Interface edits in a minibinder against a Bacillales acetyltransferase

The binder covers a patch of a Bacillales acetyltransferase made of two helices and their adjoining loops, where small and hydrophobic side chains lie among charged ones. The binder has 67 residues and meets this surface with two helices of its own. Nothing here is measured: all structures and binding outcomes are computational predictions.

Target sequence: MDSRVQIREIEQLDVEVLHGLSTLLIDVVNDGASIGFLPPLDRKMADGYWAAVLQPEVRMWVALVDNQVCGTIQLHLAQKPNALHRAEVAKLMVHPSQRRMGIAKGLLRVVEDCAHDEERSLLVLDTREGDPSNLLYQSYGYMEAGRIPEFTKSADGDYHATVIYYKKL

Starting binder: SLSPRSKEIMKVLNVMARIVATIMTFLKEKYFESEGKGDKAGMKKYSDMAQVQMALFREIERQAKAQ

This is the structural model for those sequences.
Amino acid sequence: MDSRVQIREIEQLDVEVLHGLSTLLIDVVNDGASIGFLPPLDRKMADGYWAAVLQPEVRMWVALVDNQVCGTIQLHLAQKPNALHRAEVAKLMVHPSQRRMGIAKGLLRVVEDCAHDEERSLLVLDTREGDPSNLLYQSYGYMEAGRIPEFTKSADGDYHATVIYYKKL
Amino acid sequence: SLSPRSKEIMKVLNVMARIVATIMTFLKEKYFESEGKGDKAGMKKYSDMAQVQMALFREIERQAKAQ
């Protein structure tokens, strides 16, 4: 990971981080990311999403370069009594202008360390078929569990499968 | 299959969420406006107010999920 990248857990969302996260979300959605939003995404909608994200079961990190938010990741701790051993990795994103600095790898590392500390031995996630993230997760030991066809619609109107991954820690 | 009471509660929660989100965006704009003027007291005021709105928004979302 590039030495200029700093990763910080967000326990309380401040105005500056909120603004940076909303800018990040808008920019990655405009770039075609499949993370549950379609362009155009206005700033009020992005602000509302981030303001609601830090529920008690959610842990979140940001990656900063020159004090600007350039990446983020979430860990959703499963809450049902028979699922306390697992967690979901969600909303991994890196700003298009800051790729190839090892940001995604660094974010995955902190999420997996947190899952370990929270005694979560099984991580699950899904990502759009064909996205570069598939290779990233595979390189980090995630195993494909299956695919669901026509799971998401992209901005161009085409449907895409999601690929479901898991990793035993 | 929400009950009639839960459907009515959800309508109220949705309206509240939109109002709180609008206020949060306004307060964020005032925070940066204060920063541009070097008004540190204004920055603190709007940051503190924004924190209250973010906490309200999280509670509204939690209540909506409980329906």

One target helix presents Val15, Glu16, Leu18 and His19, preceded by a loop containing Gln12 and Leu13. The other presents Arg43, Lys44, Asp47, Gly48, Ala51 and Ala52, followed by a loop containing Leu54 and Gln55. Each round makes one edit to the incumbent, the best binder so far, and is compared with it.

1. Arg18Asp reverses a charge on the binder's first helix, where the arginine has no steady target contact. The variant ranks higher and becomes the incumbent. Asp18 forms a salt bridge with target Lys44, which also gains packing from binder Ala21 and a hydrogen bond from binder Thr22. Replacing a positive charge with a negative one probably lets the lysine settle against this helix.

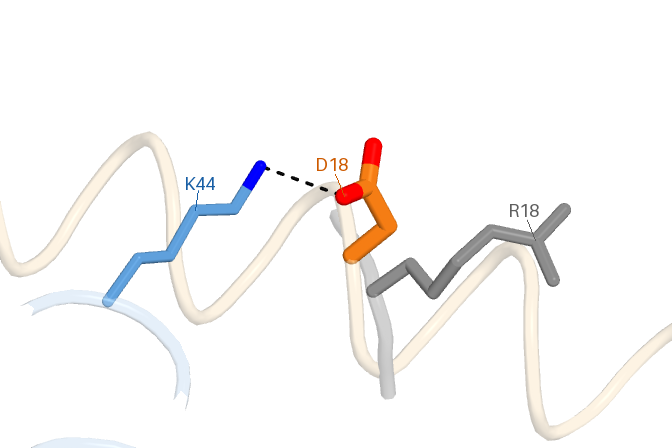
Arg18Asp beside target Lys44, with the old side chain in gray, the new one in orange and target residues in blue. Each close-up shows one of several predicted models, with close polar atoms joined by dashes; only those that persist from model to model count as bonds in the text.

2. Phe57Met changes a second-helix residue that rests on target Gly48, Ala51 and Ala52. It scores far above the incumbent and is carried forward. Met57 keeps both alanine contacts but not the one with Gly48. These small residues leave the target's backbone close to the surface, and a flexible methionine may fit against it more easily than a rigid ring.

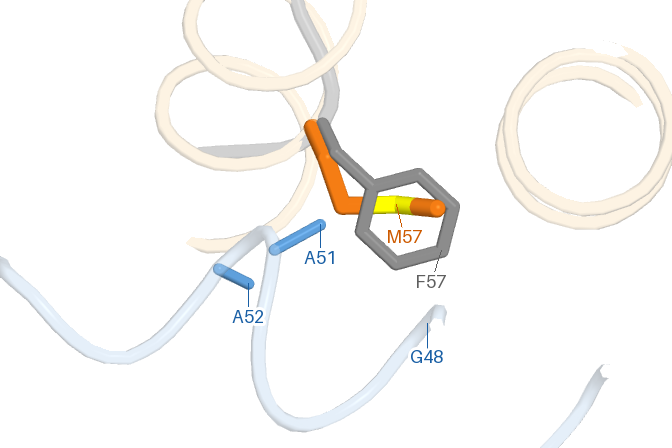
Phe57Met with target Gly48, Ala51 and Ala52.

3. Tyr31Val replaces a first-helix tyrosine that lies against target Val15 and Glu16 and hydrogen bonds to the latter. The edit is predicted to be severely damaging, so Tyr31 stays. The variant cannot be placed reliably on the target, leaving no contacts to inspect. Valine presumably lacks the reach for that packing, and it has no hydroxyl to offer the glutamate.

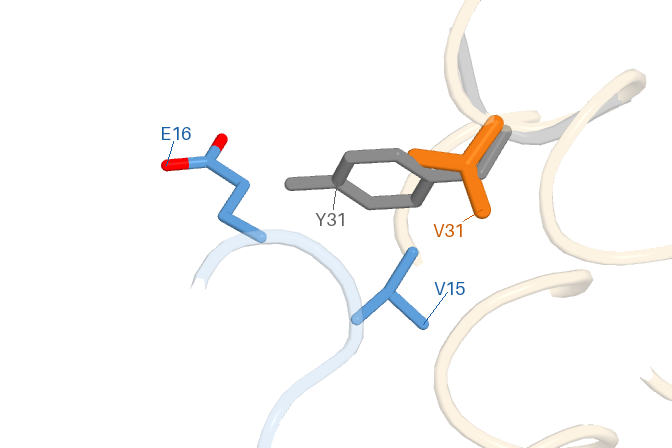
Tyr31Val overlaid on the incumbent's pose, with target Val15 and Glu16.

4. Met54Val shortens a second-helix side chain that touches both target Leu13 and Ala51. This design ranks lower and is set aside. Val54 retains Ala51 but loses Leu13, while binder Met24 picks up packing against Ala51. The likely cost is reach, since methionine can span the gap between the target's loop and helix.

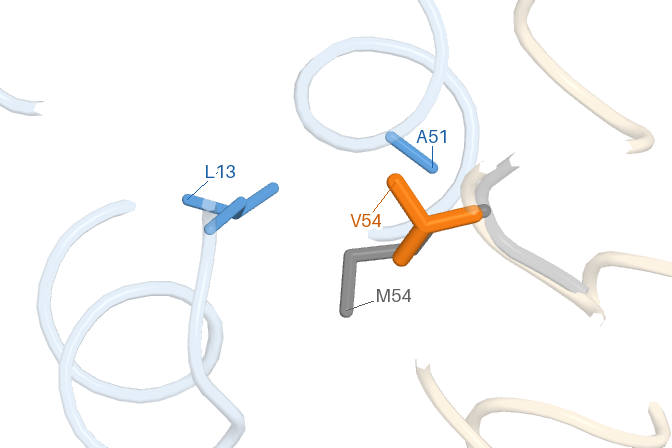
Met54Val with target Leu13 and Ala51.

5. Lys28Asp reverses a first-helix charge. The lysine contacts target Val15, His19 and Asp47, with a hydrogen bond to His19 and a salt bridge to Asp47, and sits near the positive Arg43. The ranking hardly moves, and Lys28 is retained. Asp28 touches and hydrogen bonds to His19 alone; binder Met57 gains target Gly48, and binder Phe32 loses Val15. Relief of repulsion from Arg43 may offset the missing salt bridge.

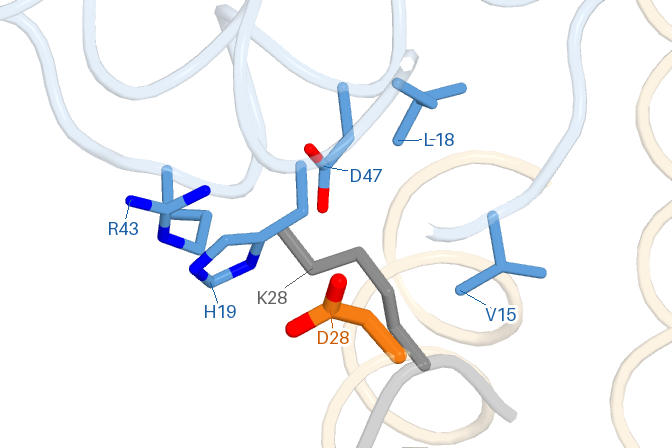
Lys28Asp among target Val15, Leu18, His19, Arg43 and Asp47.

6. Arg62Pro alters a residue late in the second helix that only grazes target Gln55. The edit is expected to reduce affinity and is dropped. Pro62 packs against Gln55, and binder Met24 gains target Asp47 and Ala51, so the contacts do not explain the decline. A plausible cause is the backbone: proline lacks the amide hydrogen that a helix uses for its internal bonds.

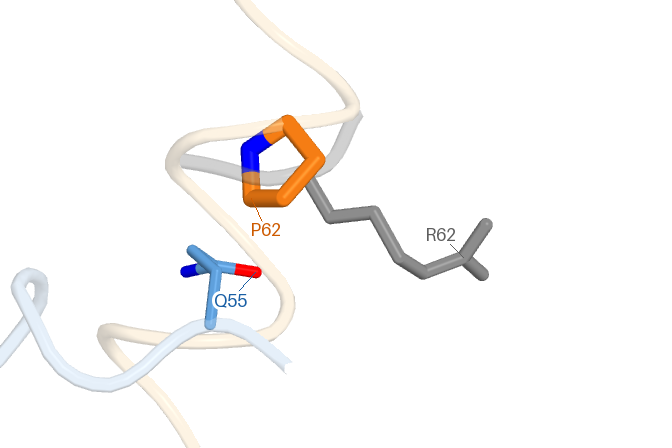
Arg62Pro beside target Gln55.

7. Glu35Asn removes a first-helix negative charge that lies close to another, target Glu16. The variant scores far below the incumbent, which stands. No dependable binding pose emerges. Removing a repulsion would ordinarily help, so the original contacts offer no explanation. Asparagine's weak preference for helices might unsettle this segment, though that is conjecture.

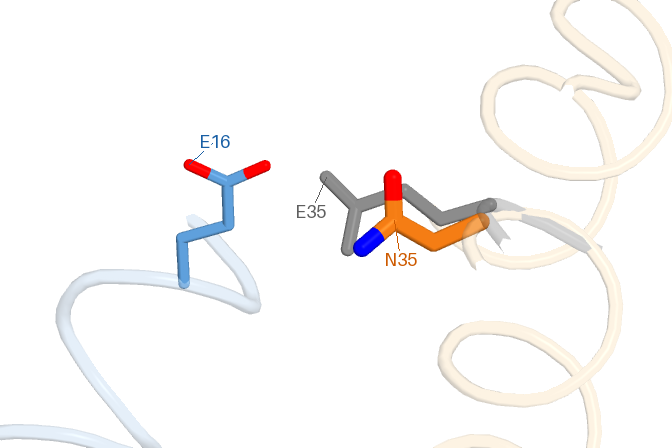
Glu35Asn overlaid on the incumbent's pose, with target Glu16.

8. Lys28Arg keeps the positive charge of the lysine that pairs with target Asp47, touches Val15 and hydrogen bonds to His19. It is predicted to be tolerated, with no clear gain, and the incumbent is unchanged. Arg28 preserves the salt bridge and lies against Val15, His19 and the like-charged Arg43, but loses the His19 hydrogen bond. With lysine, aspartate and arginine ranking alike, charge seems not to be decisive here.

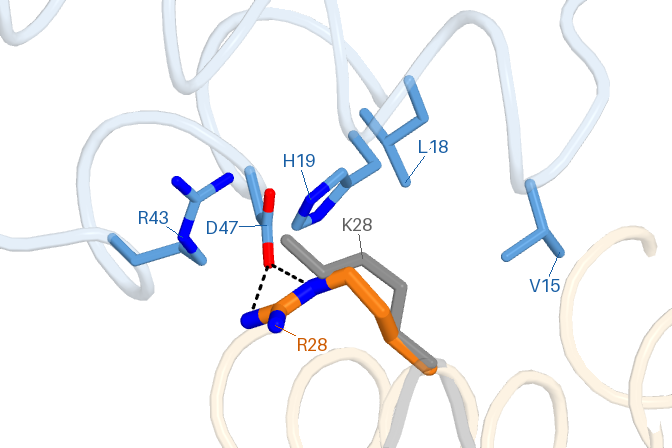
Lys28Arg among target Val15, Leu18, His19, Arg43 and Asp47.

9. Ala21Tyr puts an aromatic ring where a first-helix methyl group meets target Lys44. The result ranks much lower, and Ala21 stays. Tyr21 still contacts Lys44, and binder Met24 gains target Ala51, so no lost contact accounts for the drop. The ring may simply be too bulky for a spot where the two proteins approach closely.

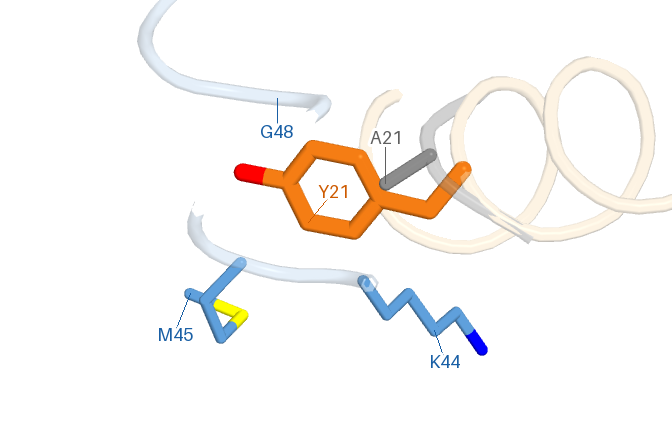
Ala21Tyr with target Lys44, Met45 and Gly48.

10. Ala21Trp swaps the same alanine, resting on target Lys44, for a larger ring system. Predicted affinity is sharply reduced, and the edit is discarded. Trp21 touches target Lys44 and Asp47, but binder Asp18 loses its salt bridge to Lys44, and binder Lys28 loses its packing and hydrogen bond with target His19. Both aromatic variants point to crowding, which here appears to disturb neighboring interactions too.

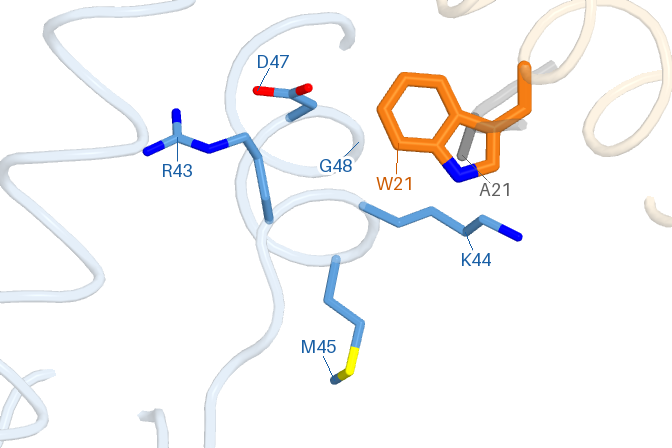
Ala21Trp with target Arg43, Lys44, Met45, Asp47 and Gly48.

11. Met24Ile changes a first-helix residue that, in the incumbent, just brushes target Leu18. The edit is predicted to be advantageous and joins the incumbent. Ile24 makes only glancing contact with target Leu18, Asp47 and Ala51, too little to explain the gain clearly. Its less flexible, branched side chain may fill the space with less loss of freedom on binding.

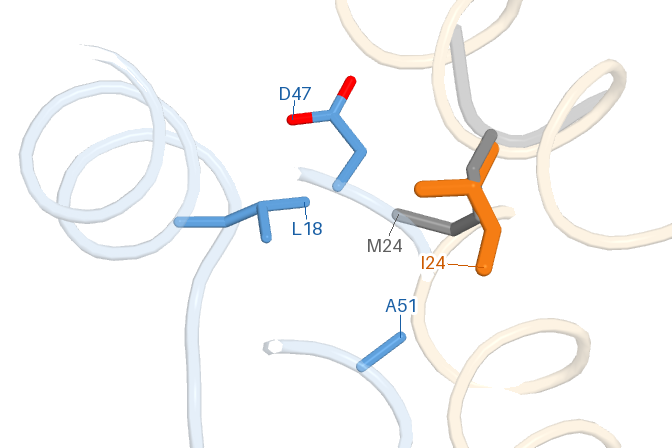
Met24Ile with target Leu18, Asp47 and Ala51.

12. Met57Tyr places a ring at the second-helix position that covers target Ala51 and Ala52. It ranks far lower, so methionine remains. Tyr57 contacts Gly48 as well as both alanines, just as phenylalanine does in the starting design. Both rings touch more target residues yet fare much worse than methionine, suggesting that shape matters more here than the extent of contact.

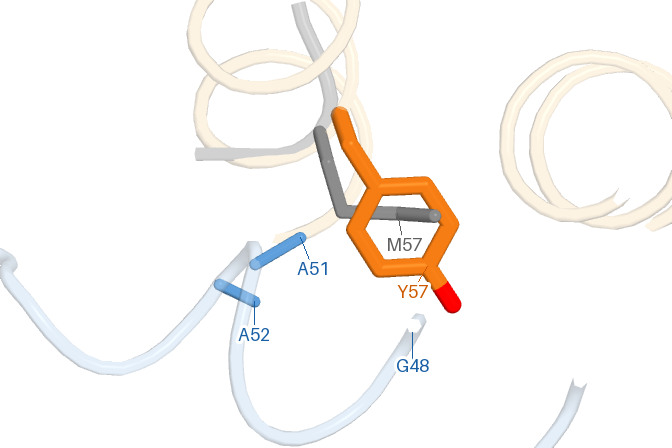
Met57Tyr with target Gly48, Ala51 and Ala52.

13. Glu61Ser trims a second-helix glutamate that leans on target Ala52. The two designs score about level, and Glu61 is kept. Ser61 only skims Ala52 and Gln55. Apparently neither the glutamate's charge nor its packing contributes much at this edge of the interface.

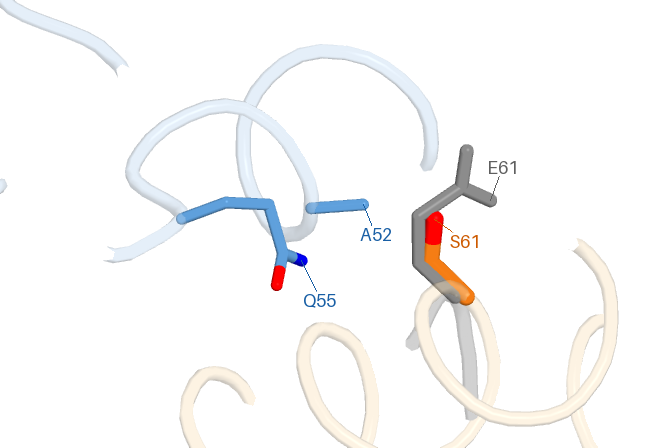
Glu61Ser with target Ala52 and Gln55.

14. Gln51Ile replaces a second-helix glutamine that packs against target Gln12 and hydrogen bonds to both Gln12 and the backbone of Leu13. Expected affinity is essentially unchanged, and the edit is not carried forward. Ile51 has only faint contact with those residues, while binder Met54 gains target Asp14. The lost hydrogen bonds may be worth little on balance, because water can satisfy exposed polar groups.

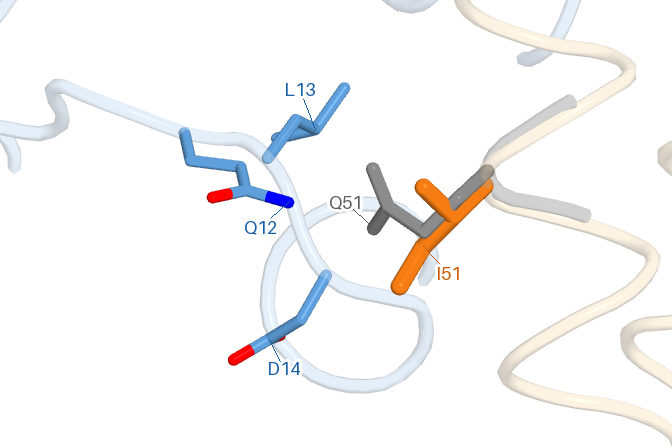
Gln51Ile beside target Gln12, Leu13 and Asp14.

15. Met54Ser puts a small polar residue in place of the methionine spanning target Leu13 and Ala51. It scores below the incumbent and is not kept. Ser54 scarcely reaches Ala51 and has no contact with Leu13, and binder Gln51 loses its hydrogen bond to target Gln12. Together with valine, this argues for a long nonpolar side chain here.

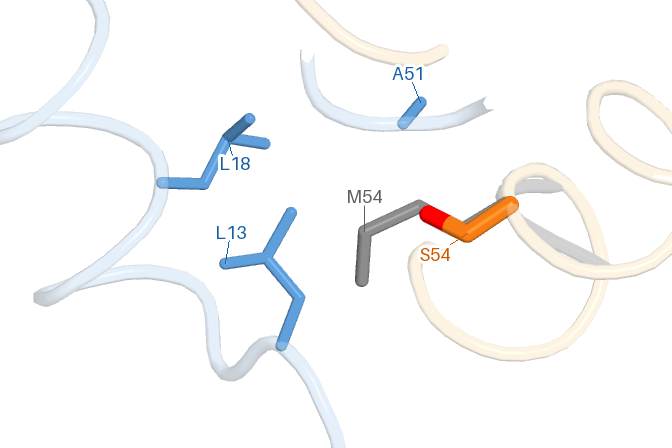
Met54Ser with target Leu13, Leu18 and Ala51.

16. Tyr31Arg exchanges the ring that covers target Val15 and hydrogen bonds to Glu16 for a long, positive side chain. The variant ranks far lower, leaving Tyr31 in place. As with valine, the prediction gives no trustworthy pose. Arginine could in principle pair with Glu16, but length and opposite charge seem unable to replace the tyrosine's flat packing surface and hydroxyl.

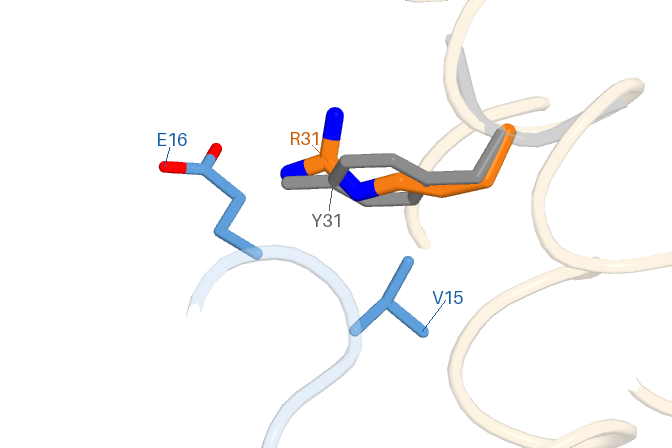
Tyr31Arg overlaid on the incumbent's pose, with target Val15 and Glu16.

17. Glu35Lys reverses the first-helix charge next to target Glu16. The edit is predicted to be tolerated without a clear benefit, so the incumbent stands. Lys35 forms a salt bridge with Glu16, perhaps too exposed to solvent to add much. Glutamate and lysine both suit helices and rank alike, which fits the idea that asparagine's problem is helix stability.

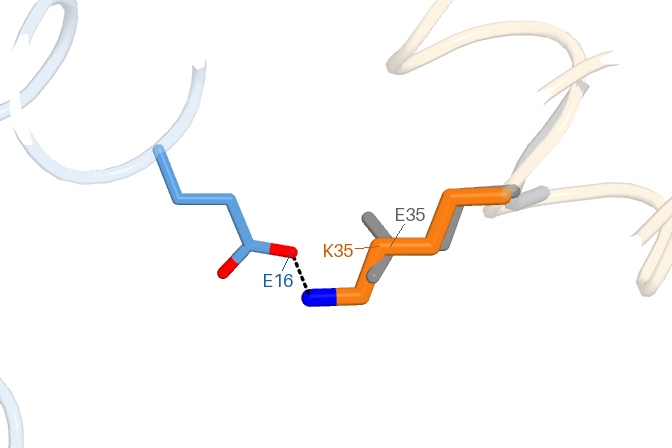
Glu35Lys beside target Glu16.

The best design overall is Arg18Asp/Met24Ile/Phe57Met. It ranks far higher than the starting binder, and its interface is predicted with confidence.

Final binder: SLSPRSKEIMKVLNVMADIVATIITFLKEKYFESEGKGDKAGMKKYSDMAQVQMALMREIERQAKAQ

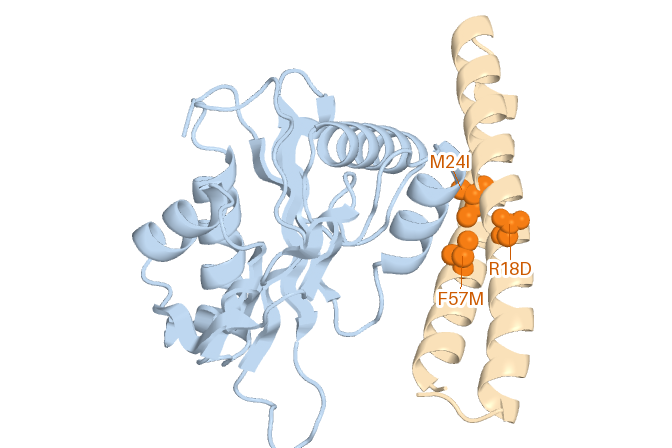
The final complex, with the target in pale blue, the binder in pale orange and the side chains of Arg18Asp/Met24Ile/Phe57Met as orange spheres.

Against this target, the predictions favor side chains sized to a shallow surface. On the binder's second helix, that means flexible Met57 over target Ala51 and Ala52, and long, nonpolar Met54 reaching from Ala51 to Leu13. On the first helix, they favor Tyr31 against target Val15 and Glu16, acidic Asp18 paired with target Lys44, small Ala21 beside that lysine, and isoleucine over methionine at position 24. Binder Thr25, Phe32 and Arg58 also contact the target in the model, but their importance is untested.

Binder positions 28, 51 and 61 accept the alternatives tried, and position 35 accepts either charge, so a modelled salt bridge or hydrogen bond is not enough reason to prefer a residue. What the predictions disfavor is an aromatic ring at 21 or 57, a short side chain at 54, valine or arginine at 31, and the poor helix formers asparagine at 35 and proline at 62.